Substitutions in a nanobody modelled against GlcNAc-PI de-N-acetylase

The starting design was a nanobody that set all three CDR loops against its target, a GlcNAc-PI de-N-acetylase from Chloroflexota.

Target sequence: MCYNIIMKWIFLSPHLDDVVYSCGGFIWDLTNAGQDVEVWTICGADPPPGSLSPFATSLHSDWGLAENAYQIRRAEDQSALGILGAKSRYLPFLDCIYRQSSGGQFFYDSEQAIFGGLDVSESGLIDDLTADLESDIHGDYRVVAPLGIGNHVDHELTRKAANRLSRSASYYADYPYAWESEGVETLNFMENSPEWNNELFQITENSLEKWFLAARTYQSQISTFWEDENELRTEIREFSNSLEGIKLWEAIEN

Starting nanobody: EVQLVESGGGLVQAGGSLRLSCAASGFTYRSAIFYWYRQAPGKEREWVAAIQGRSSMAYADSVKGRFTISRDNSKNTVYLQMNSLKPEDTAVYYCNVQLSYYLDELDNYWGQGTQVTVSS

Computed backbone of the complex, before any changes:
């Protein structure tokens, strides 16, 4: 008599949307097969009211959101994860666009800054996130983290914390950044590198549909990357097809 | 049980300084984000400062350059150093922490507050 082994998964999402955009179809396949999937969003905290940089203000305007932006974004995320059958958890990190130095200067006040890597004075956040993840993850969970493709500050923070965990993590390609030319070059390099393995998971038509339905719930974020929902549906399919599904990457240890 | 206890309030003349403390207990999270809020009589509660970890802060425009938030993880205590105080800084100051729970919600925990009165 064989027991069904329920695998337990934690996907680390830097922001509200990242894991669903990158892995939505795969997450649905896991939960549809009866596996226990949790999505932990790192930067889940509400922005401090009344103190947005001009850059953060412009982003809120682009999202069509006001001071309660993160409450609305968490609701979008809960709807998306509900469609995928995954549980949500929100860690209380501030998004990089809200973080300031001790002197009150915003670290990340431009598009170039948010894609320019973690400020050296914030290196302690990696240690803090690593410690909290180590204390909170119990049992035989598989941890899946972003590769950090695209050099977004919060993706790098998440990747670096996951890399320091006592357990080995797997990594997903950060979509849509992974489909841009520099991201494609990085993935091609990793395919041919002796430092990386990958595992390919095929995505079915049902998985693609669930992926799209979950991804579209992030109404505030769609216009950042796509003209409309039709383009979103098409590009998710093209992204999945370009990788022949979804790949998880693992570093090869010596 | 999560508890926050503020201290260090009092009466001070304009231009003076005070240091508020918020002693936290019932959790040990290095990444917990702490907030200071204040509420003057007849006004809505307003945000003052926040700290994430030890090096990532946020300040309201009205206090930038005058107030400094800091954290001592060994004592699980957050501080608000208030310099160049003005009469409009008169308020009850509240400490707040935002924590994630098993139930997939971020919850806010509040202290009871400490009074700061700035006389002209």
């Amino acid at each position: 008599m064989c027991y069904n082994i329920i695998m337990k998964w934690i996907f680390l999402s830097p922001h509200l949307d990242d894991v669903v955009y990158s892995c939505g179809g795969f997450i649905w396949d896991l939960t549809n097969a009866g596996q226990d999937v949790e999505v932990w969003t790192i930067c889940g905290a509400d922005p401090p009211p009344g103190s947005l940089s001009p850059f953060a203000t412009s982003l809120h305007s682009d999202w069509g959101l006001a001071e309660n932006a993160y409450q609305i974004r968490r609701a979008e995320d809960q709807s998306a994860l509900g469609i995928l059958g995954a549980k949500s958890r929100y860690l209380p990190f501030l998004d990089c666009i809200y973080r300031q130095s001790s002197g009150g200067q915003f670290f990340y006040d431009s598009e170039q800054a948010i894609f320019g890597g973690l400020d050296v004075s914030e290196s302690g956040l990696i240690d803090d996130l690593t410690a909290d993840l180590e204390s909170d993850i119990h049992g035989d969970y598989r941890v899946v983290a972003p590769l950090g493709i695209g050099n977004h500050v919060d993706h790098e923070l998440t990747r670096k914390a996951a890399n320091r965990l006592s357990r080995s993590a797997s990594y997903y390609a950060d979509y849509p950044y992974a489909w841009e030319s520099e991201g494609v070059e990085t993935l091609n390099f990793m395919e041919n590198s002796p430092e990386w393995n990958n595992e390919l998971f095929q995505i079915t038509e049902n998985s693609l549909e669930k992926w799209f339905l979950a991804a579209r719930t992030y109404q505030s974020q769609i216009s950042t990357f796509w003209e409309d929902e039709n383009e979103l549906r098409t590009e998710i399919r093209e992204f999945s097809n370009s990788l022949e599904g979804i790949k998880l990457w693992e570093a090869i240890e010596n | 049980e999560v508890q926050l206890v503020e201290s260090g309030g009092g009466l001070v003349q304009a231009g003076g300084s005070l240091r508020l403390s918020c002693a936290a207990s019932g959790f040990t999270y290095r990444s917990a984000i702490f907030y200071w809020y204040r509420q003057a009589p007849g006004k809505e509660r307003e945000w003052v400062a926040a700290i994430q970890g030890r090096s990532s802060m946020a300040y309201a425009d009205s206090v930038k350059g005058r107030f400094t938030i800091s954290r001592d993880n060994s004592k699980n205590t957050v501080y608000l150093q208030m310099n160049s105080l003005k009469p409009e800084d008169t308020a009850v100051y509240y400490c707040n922490v935002q924590l994630s729970y098993y139930l997939d919600e971020l919850d806010n925990y509040w202290g009871q507050g400490t009074q700061v009165t700035v006389s002209s």

Residues are numbered sequentially along each chain, not by an antibody scheme. CDR1 lay along the target's helix bearing D128 and D132, CDR2 met its loops around R99 and E122, and CDR3 reached its D46 and Y90. All three loops converged on the target's P92, F93 and L94. Every structure and binding outcome here was predicted by computer, and none was measured. Each mutant was made from, and compared with, the best design so far, called the reference.

The first mutant changed I to E at position 33 in CDR1, where isoleucine had packed against the target's P92 and L94. It was far less likely to bind, by the model, which could not place it with confidence. Burying a charge against this nonpolar patch was probably too costly.

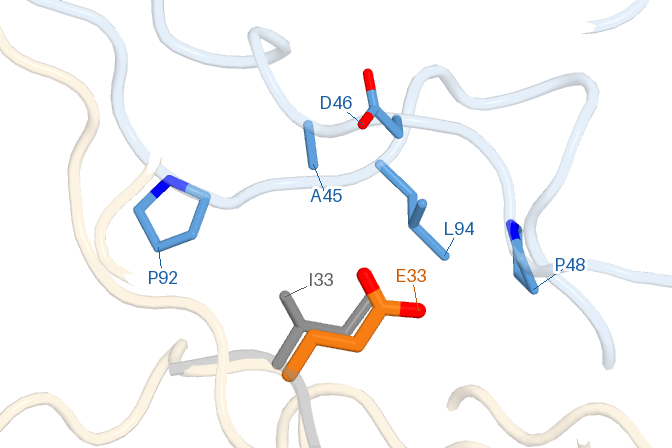
I to E at position 33, with the old side chain gray, the new one orange, and target residues, including P92 and L94, blue. Throughout, dashed lines are the polar contacts of just the one model drawn; the description keeps to bonds found in a majority of the models.

Next came Y to N at position 29 with S to T at position 56. The tyrosine had hydrogen-bonded to the target's R89 and D136, while the serine touched its R99 and bonded to E122. The pair was predicted to strengthen binding and became the reference. Threonine kept the serine's contacts, asparagine only grazed the target, and the nanobody's Q52 gained a bond to the backbone of target P92. Neither substitution could be credited alone.

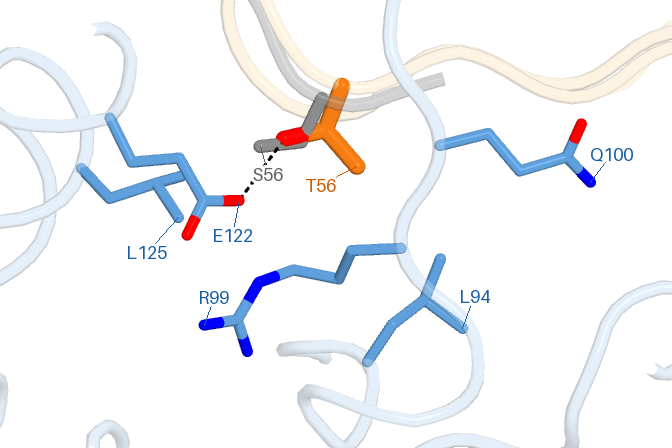
S to T at position 56, with target R99, Q100 and E122.

N to K at position 29 replaced an asparagine that just brushed the target's D132 and D136. Predicted binding was essentially unchanged, and asparagine stayed. Lysine formed a salt bridge with target D136 but also approached the positive R89, so attraction and repulsion may have cancelled.

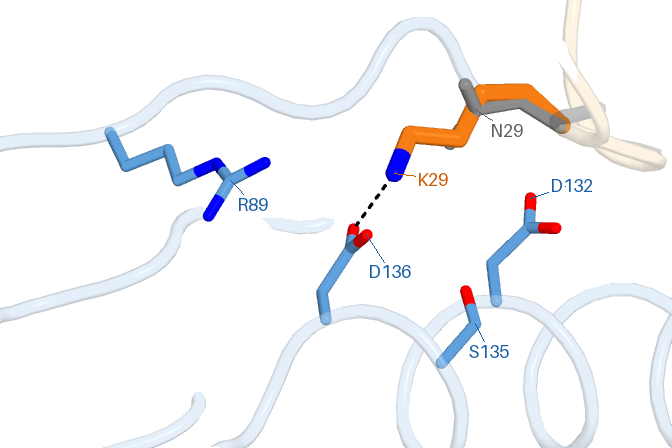
N to K at position 29, with target R89, D132 and D136.

In CDR2, Y to P at position 59 removed a tyrosine in faint contact with the target's S51, Q100 and S102. This was predicted to weaken binding and was dropped. Proline made no lasting contact, the nanobody's M57 lost its backbone bond to target Q100, and its T56 let go of R99 and E122. Proline, rigid and lacking an amide hydrogen, probably distorted this stretch.

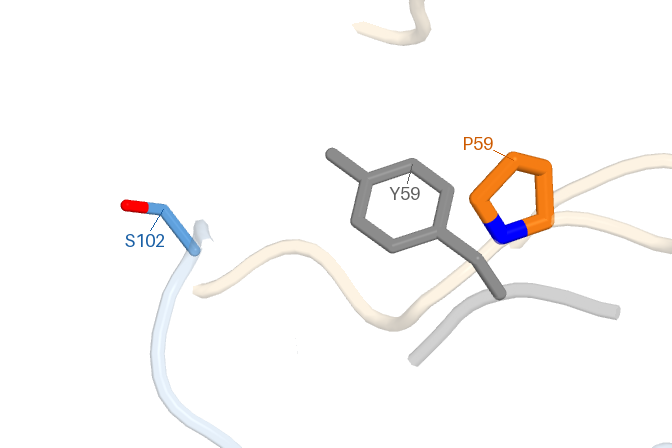
Y to P at position 59, with target S102.

S to A at position 31 altered a serine that packed against target F93 and bonded to D132 through both backbone and side chain. The model judged this mutant less likely to bind, so serine remained. Alanine preserved the packing and the backbone bond, which pointed to the missing hydroxyl bond as the cost.

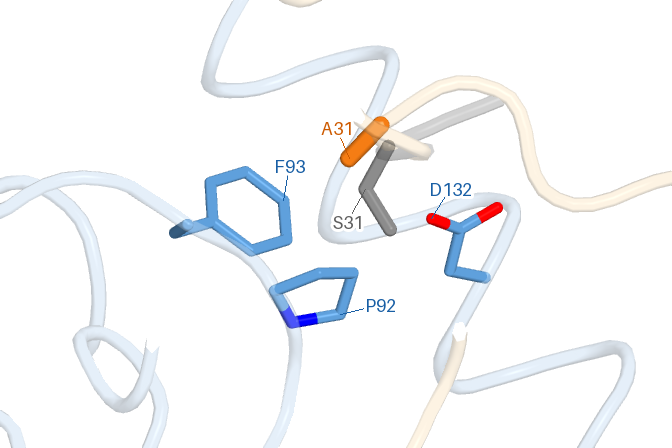
S to A at position 31, with target P92, F93 and D132.

S to N at position 31 put an amide in place of that same serine beside target F93 and D132. Predicted binding weakened sharply, and the reference stood. Asparagine bonded to target D136 instead, and the nanobody's R30 lost its hold on D128 and D132. The site seemed too tight for a larger polar group.

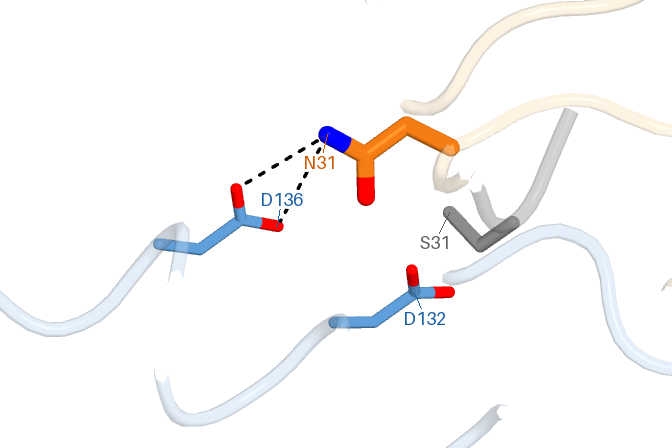
S to N at position 31, with the old binder laid onto the new pose and target D132 and D136 shown.

In CDR3, L to M at position 99 was paired with D to N at position 104. The leucine had skimmed target P92, and the aspartate's backbone had bonded to Q78. This mutant was more likely to bind, by the model, and both substitutions were carried forward. Methionine remained a marginal contact, while asparagine kept the backbone bond and added one to target S88. That bond or the removal of a charge may have helped, though the two substitutions were not separated.

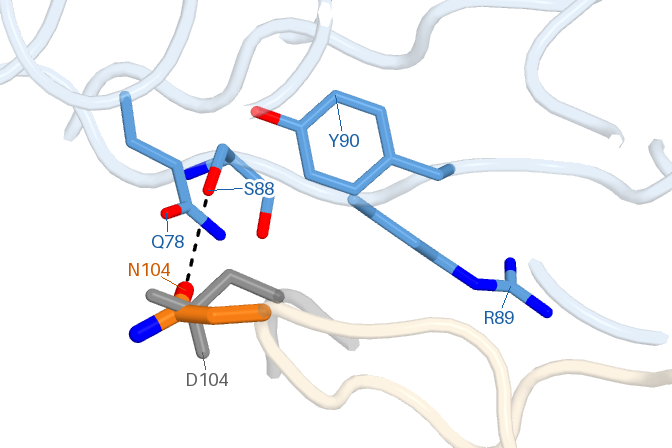
D to N at position 104, with target Q78 and S88.

T to L at position 56 came with L to V at position 103. The threonine had rested on target R99, and the leucine had lightly touched S88 and R89. Together they were predicted to weaken binding greatly and were discarded. The new leucine reached target L125, but the nanobody's Y35 and A50 came away from P48. Extra bulk at 56 may have shifted the fit, although the valine could share the blame.

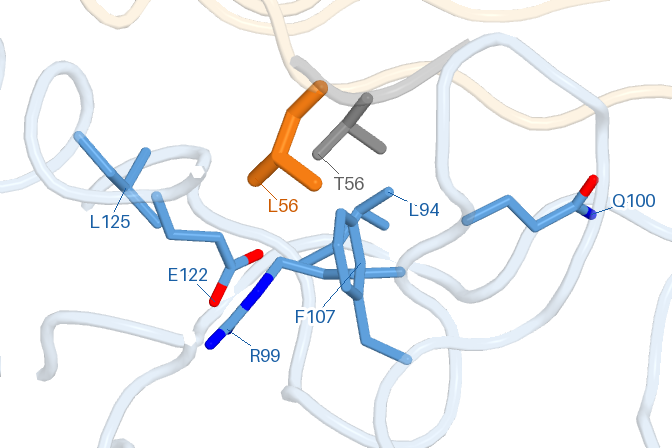
T to L at position 56, with target R99, E122 and L125.

Another mutant combined N to Y at position 29 with N to L at position 104. The first asparagine had bonded to target D136, the second to Q78 and S88. The model found it much less likely to bind, and both asparagines stayed. Tyrosine still bonded to target D136, whereas leucine lost the bonds at 104, making it the likelier, though unproven, cause.

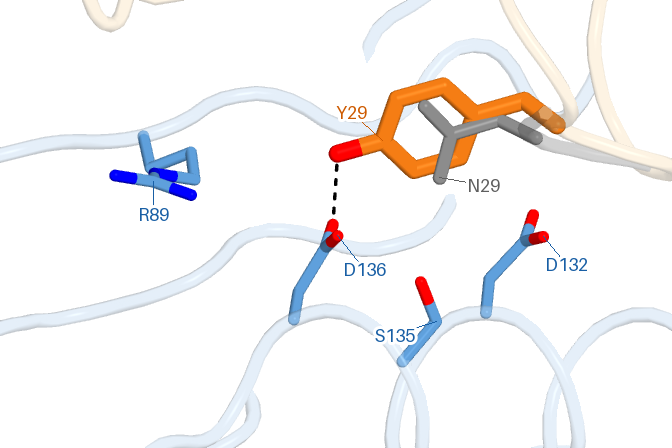
N to Y at position 29, with target R89, D132 and D136.

M to V at position 99 changed a residue that scarcely met target P92. Binding was predicted to weaken, so methionine was kept. Valine touched the target just as lightly, and the contacts did not explain the difference.

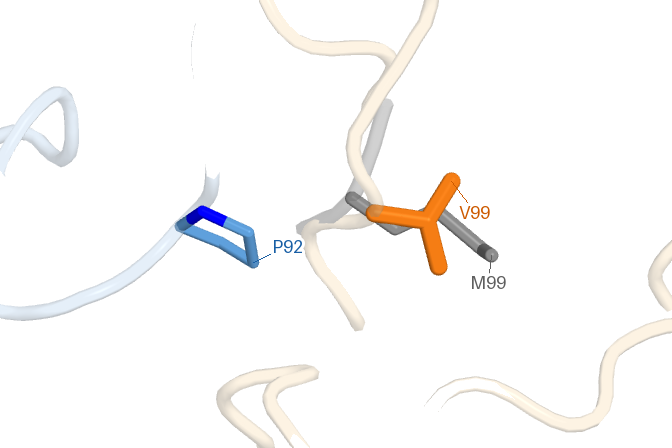
M to V at position 99, with target P92.

S to H at position 55 was made alongside Y to W at position 102. The serine had hovered near the target's S121 and E122, and the tyrosine had packed against R89. By the model this mutant was less likely to bind, and it was set aside. Histidine touched target G124 and tryptophan added E38 and W40, but the nanobody's N29 and S31 lost contacts with D136 and P92, respectively. The larger rings may have won peripheral contacts at CDR1's expense.

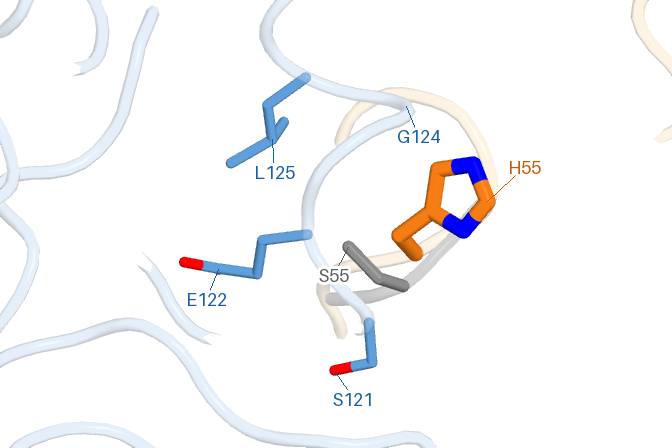
S to H at position 55, with target S121, E122 and G124.

N to K at position 29 then returned with Y to N at position 102, replacing residues that had bonded to target D136 and leaned on R89, respectively. The prediction hardly moved, and the reference was retained. Lysine again paired with target D136, the new asparagine made little contact, and the nanobody's R30 gained a salt bridge with D128. Since lysine alone had been neutral earlier, the ring at 102 was perhaps dispensable.

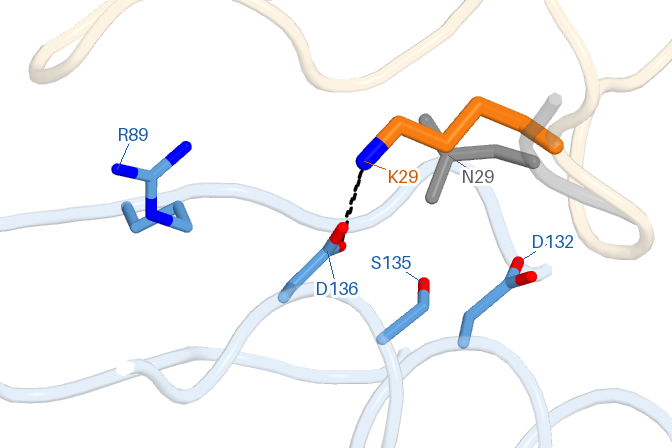
N to K at position 29, with target R89, D132 and D136.

N to Q at position 29 accompanied T to R at position 56. The old side chains had met the target's D132 and D136, and its R99, respectively. A large loss of binding was predicted, and neither substitution was kept. Glutamine made only glancing contact. Arginine formed a salt bridge with target E122 but crowded the like-charged R99, and the nanobody's M57 lost its backbone bond to Q100. Bulk at 56 was again a suspect, though not tested alone.

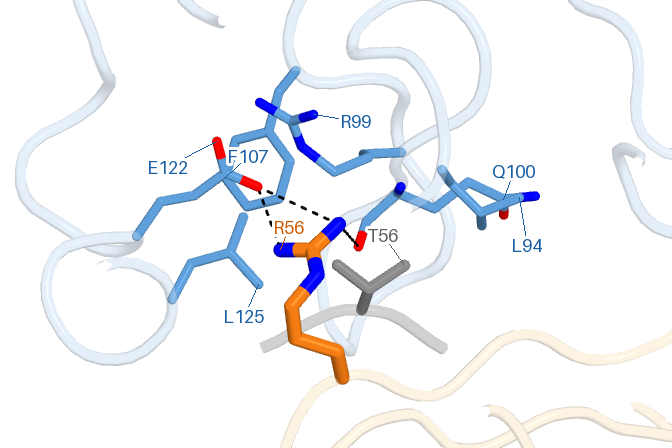
T to R at position 56, with target R99, Q100, F107 and E122.

Q to L at position 98 replaced a CDR3 glutamine that by now sat loosely beside the target's A45, D46 and P92. The substitution was predicted to strengthen binding, and this mutant became the reference. Leucine packed against target A45 and P92, whose nonpolar surfaces probably suited it better than an amide left without a bonding partner.

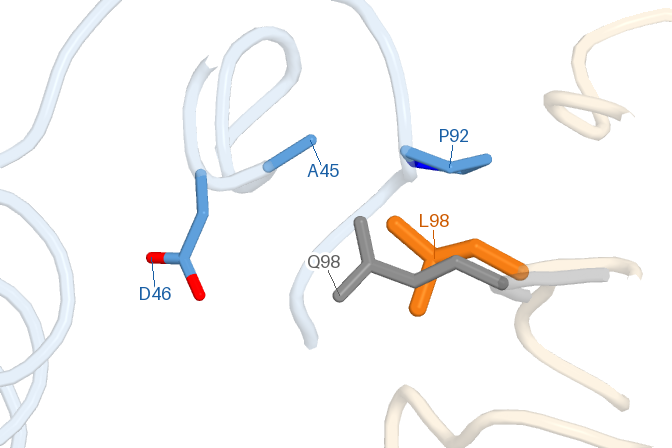
Q to L at position 98, with target A45, D46 and P92.

N to D at position 29 changed an asparagine now only brushing the target's P92, D132 and D136. The mutant was less likely to bind, by the model, and was not adopted. Aspartate lay close to both target carboxylates, making repulsion the likely reason.

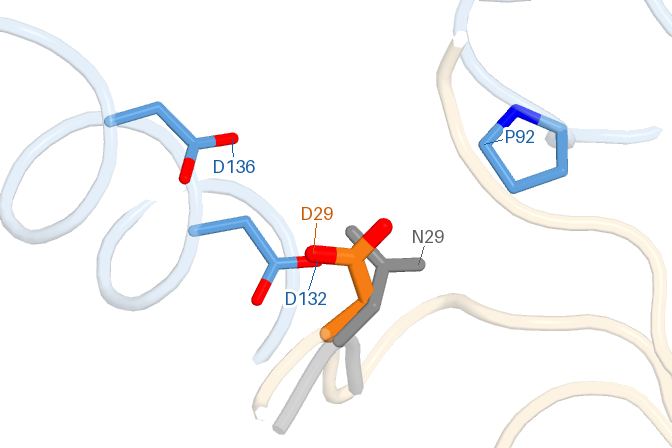
N to D at position 29, with target D132 and D136.

S to N at position 31 was combined with L to M at position 98. The serine had held the target's P92, F93 and D132, and the leucine its A45 and P92. Predicted binding fell steeply, leaving the reference in place. Asparagine again turned to target D136, the nanobody's R30 slipped off the helix, and methionine traded target P92 for D46. The earlier single mutant suggested that asparagine could account for much of the loss.

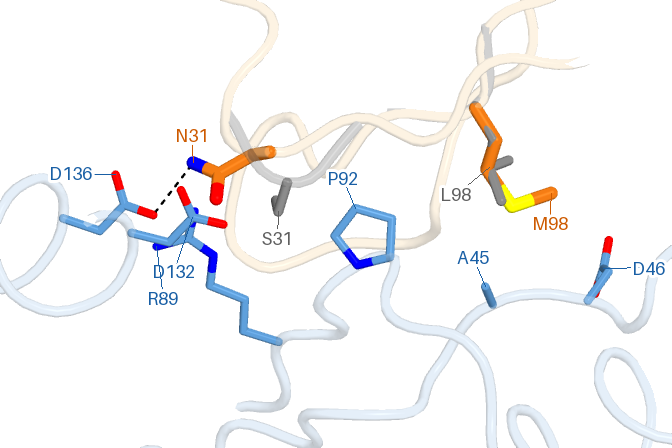
S to N at position 31 and L to M at position 98, with the old binder laid onto the new pose and target A45, D46, P92, D132 and D136 shown.

The best design overall carried N29, T56, L98, M99 and N104. It was far more likely to bind than the starting nanobody, by the model, and its interface was predicted with confidence.

Final nanobody: EVQLVESGGGLVQAGGSLRLSCAASGFTNRSAIFYWYRQAPGKEREWVAAIQGRSTMAYADSVKGRFTISRDNSKNTVYLQMNSLKPEDTAVYYCNVLMSYYLNELDNYWGQGTQVTVSS

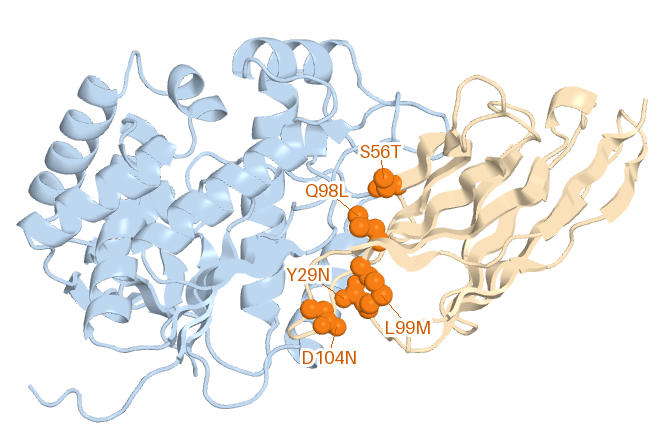
The final complex, with the target pale blue, the nanobody pale orange and side chains differing from the start as orange spheres.

The predictions favored a binder that covers the target's patch from P92 to L94, and nearby A45, with nonpolar side chains: isoleucine at 33 and leucine at 98 and 106. Hydrogen bonds surrounded this center. The nanobody's R30 backbone and small S31 held target D132, its Q52 bonded to the backbone of P92 and L94, its M57 paired backbones with Q100, and its S100 engaged R89 and Y90. Methionine was preferred to valine at 99. With less certainty, the predictions favored a compact threonine at 56 and asparagine at 104, while position 29 accepted asparagine or lysine. They argued against glutamate at 33, aspartate at 29, proline at 59, alanine or asparagine at 31, and probably bulky side chains at 56.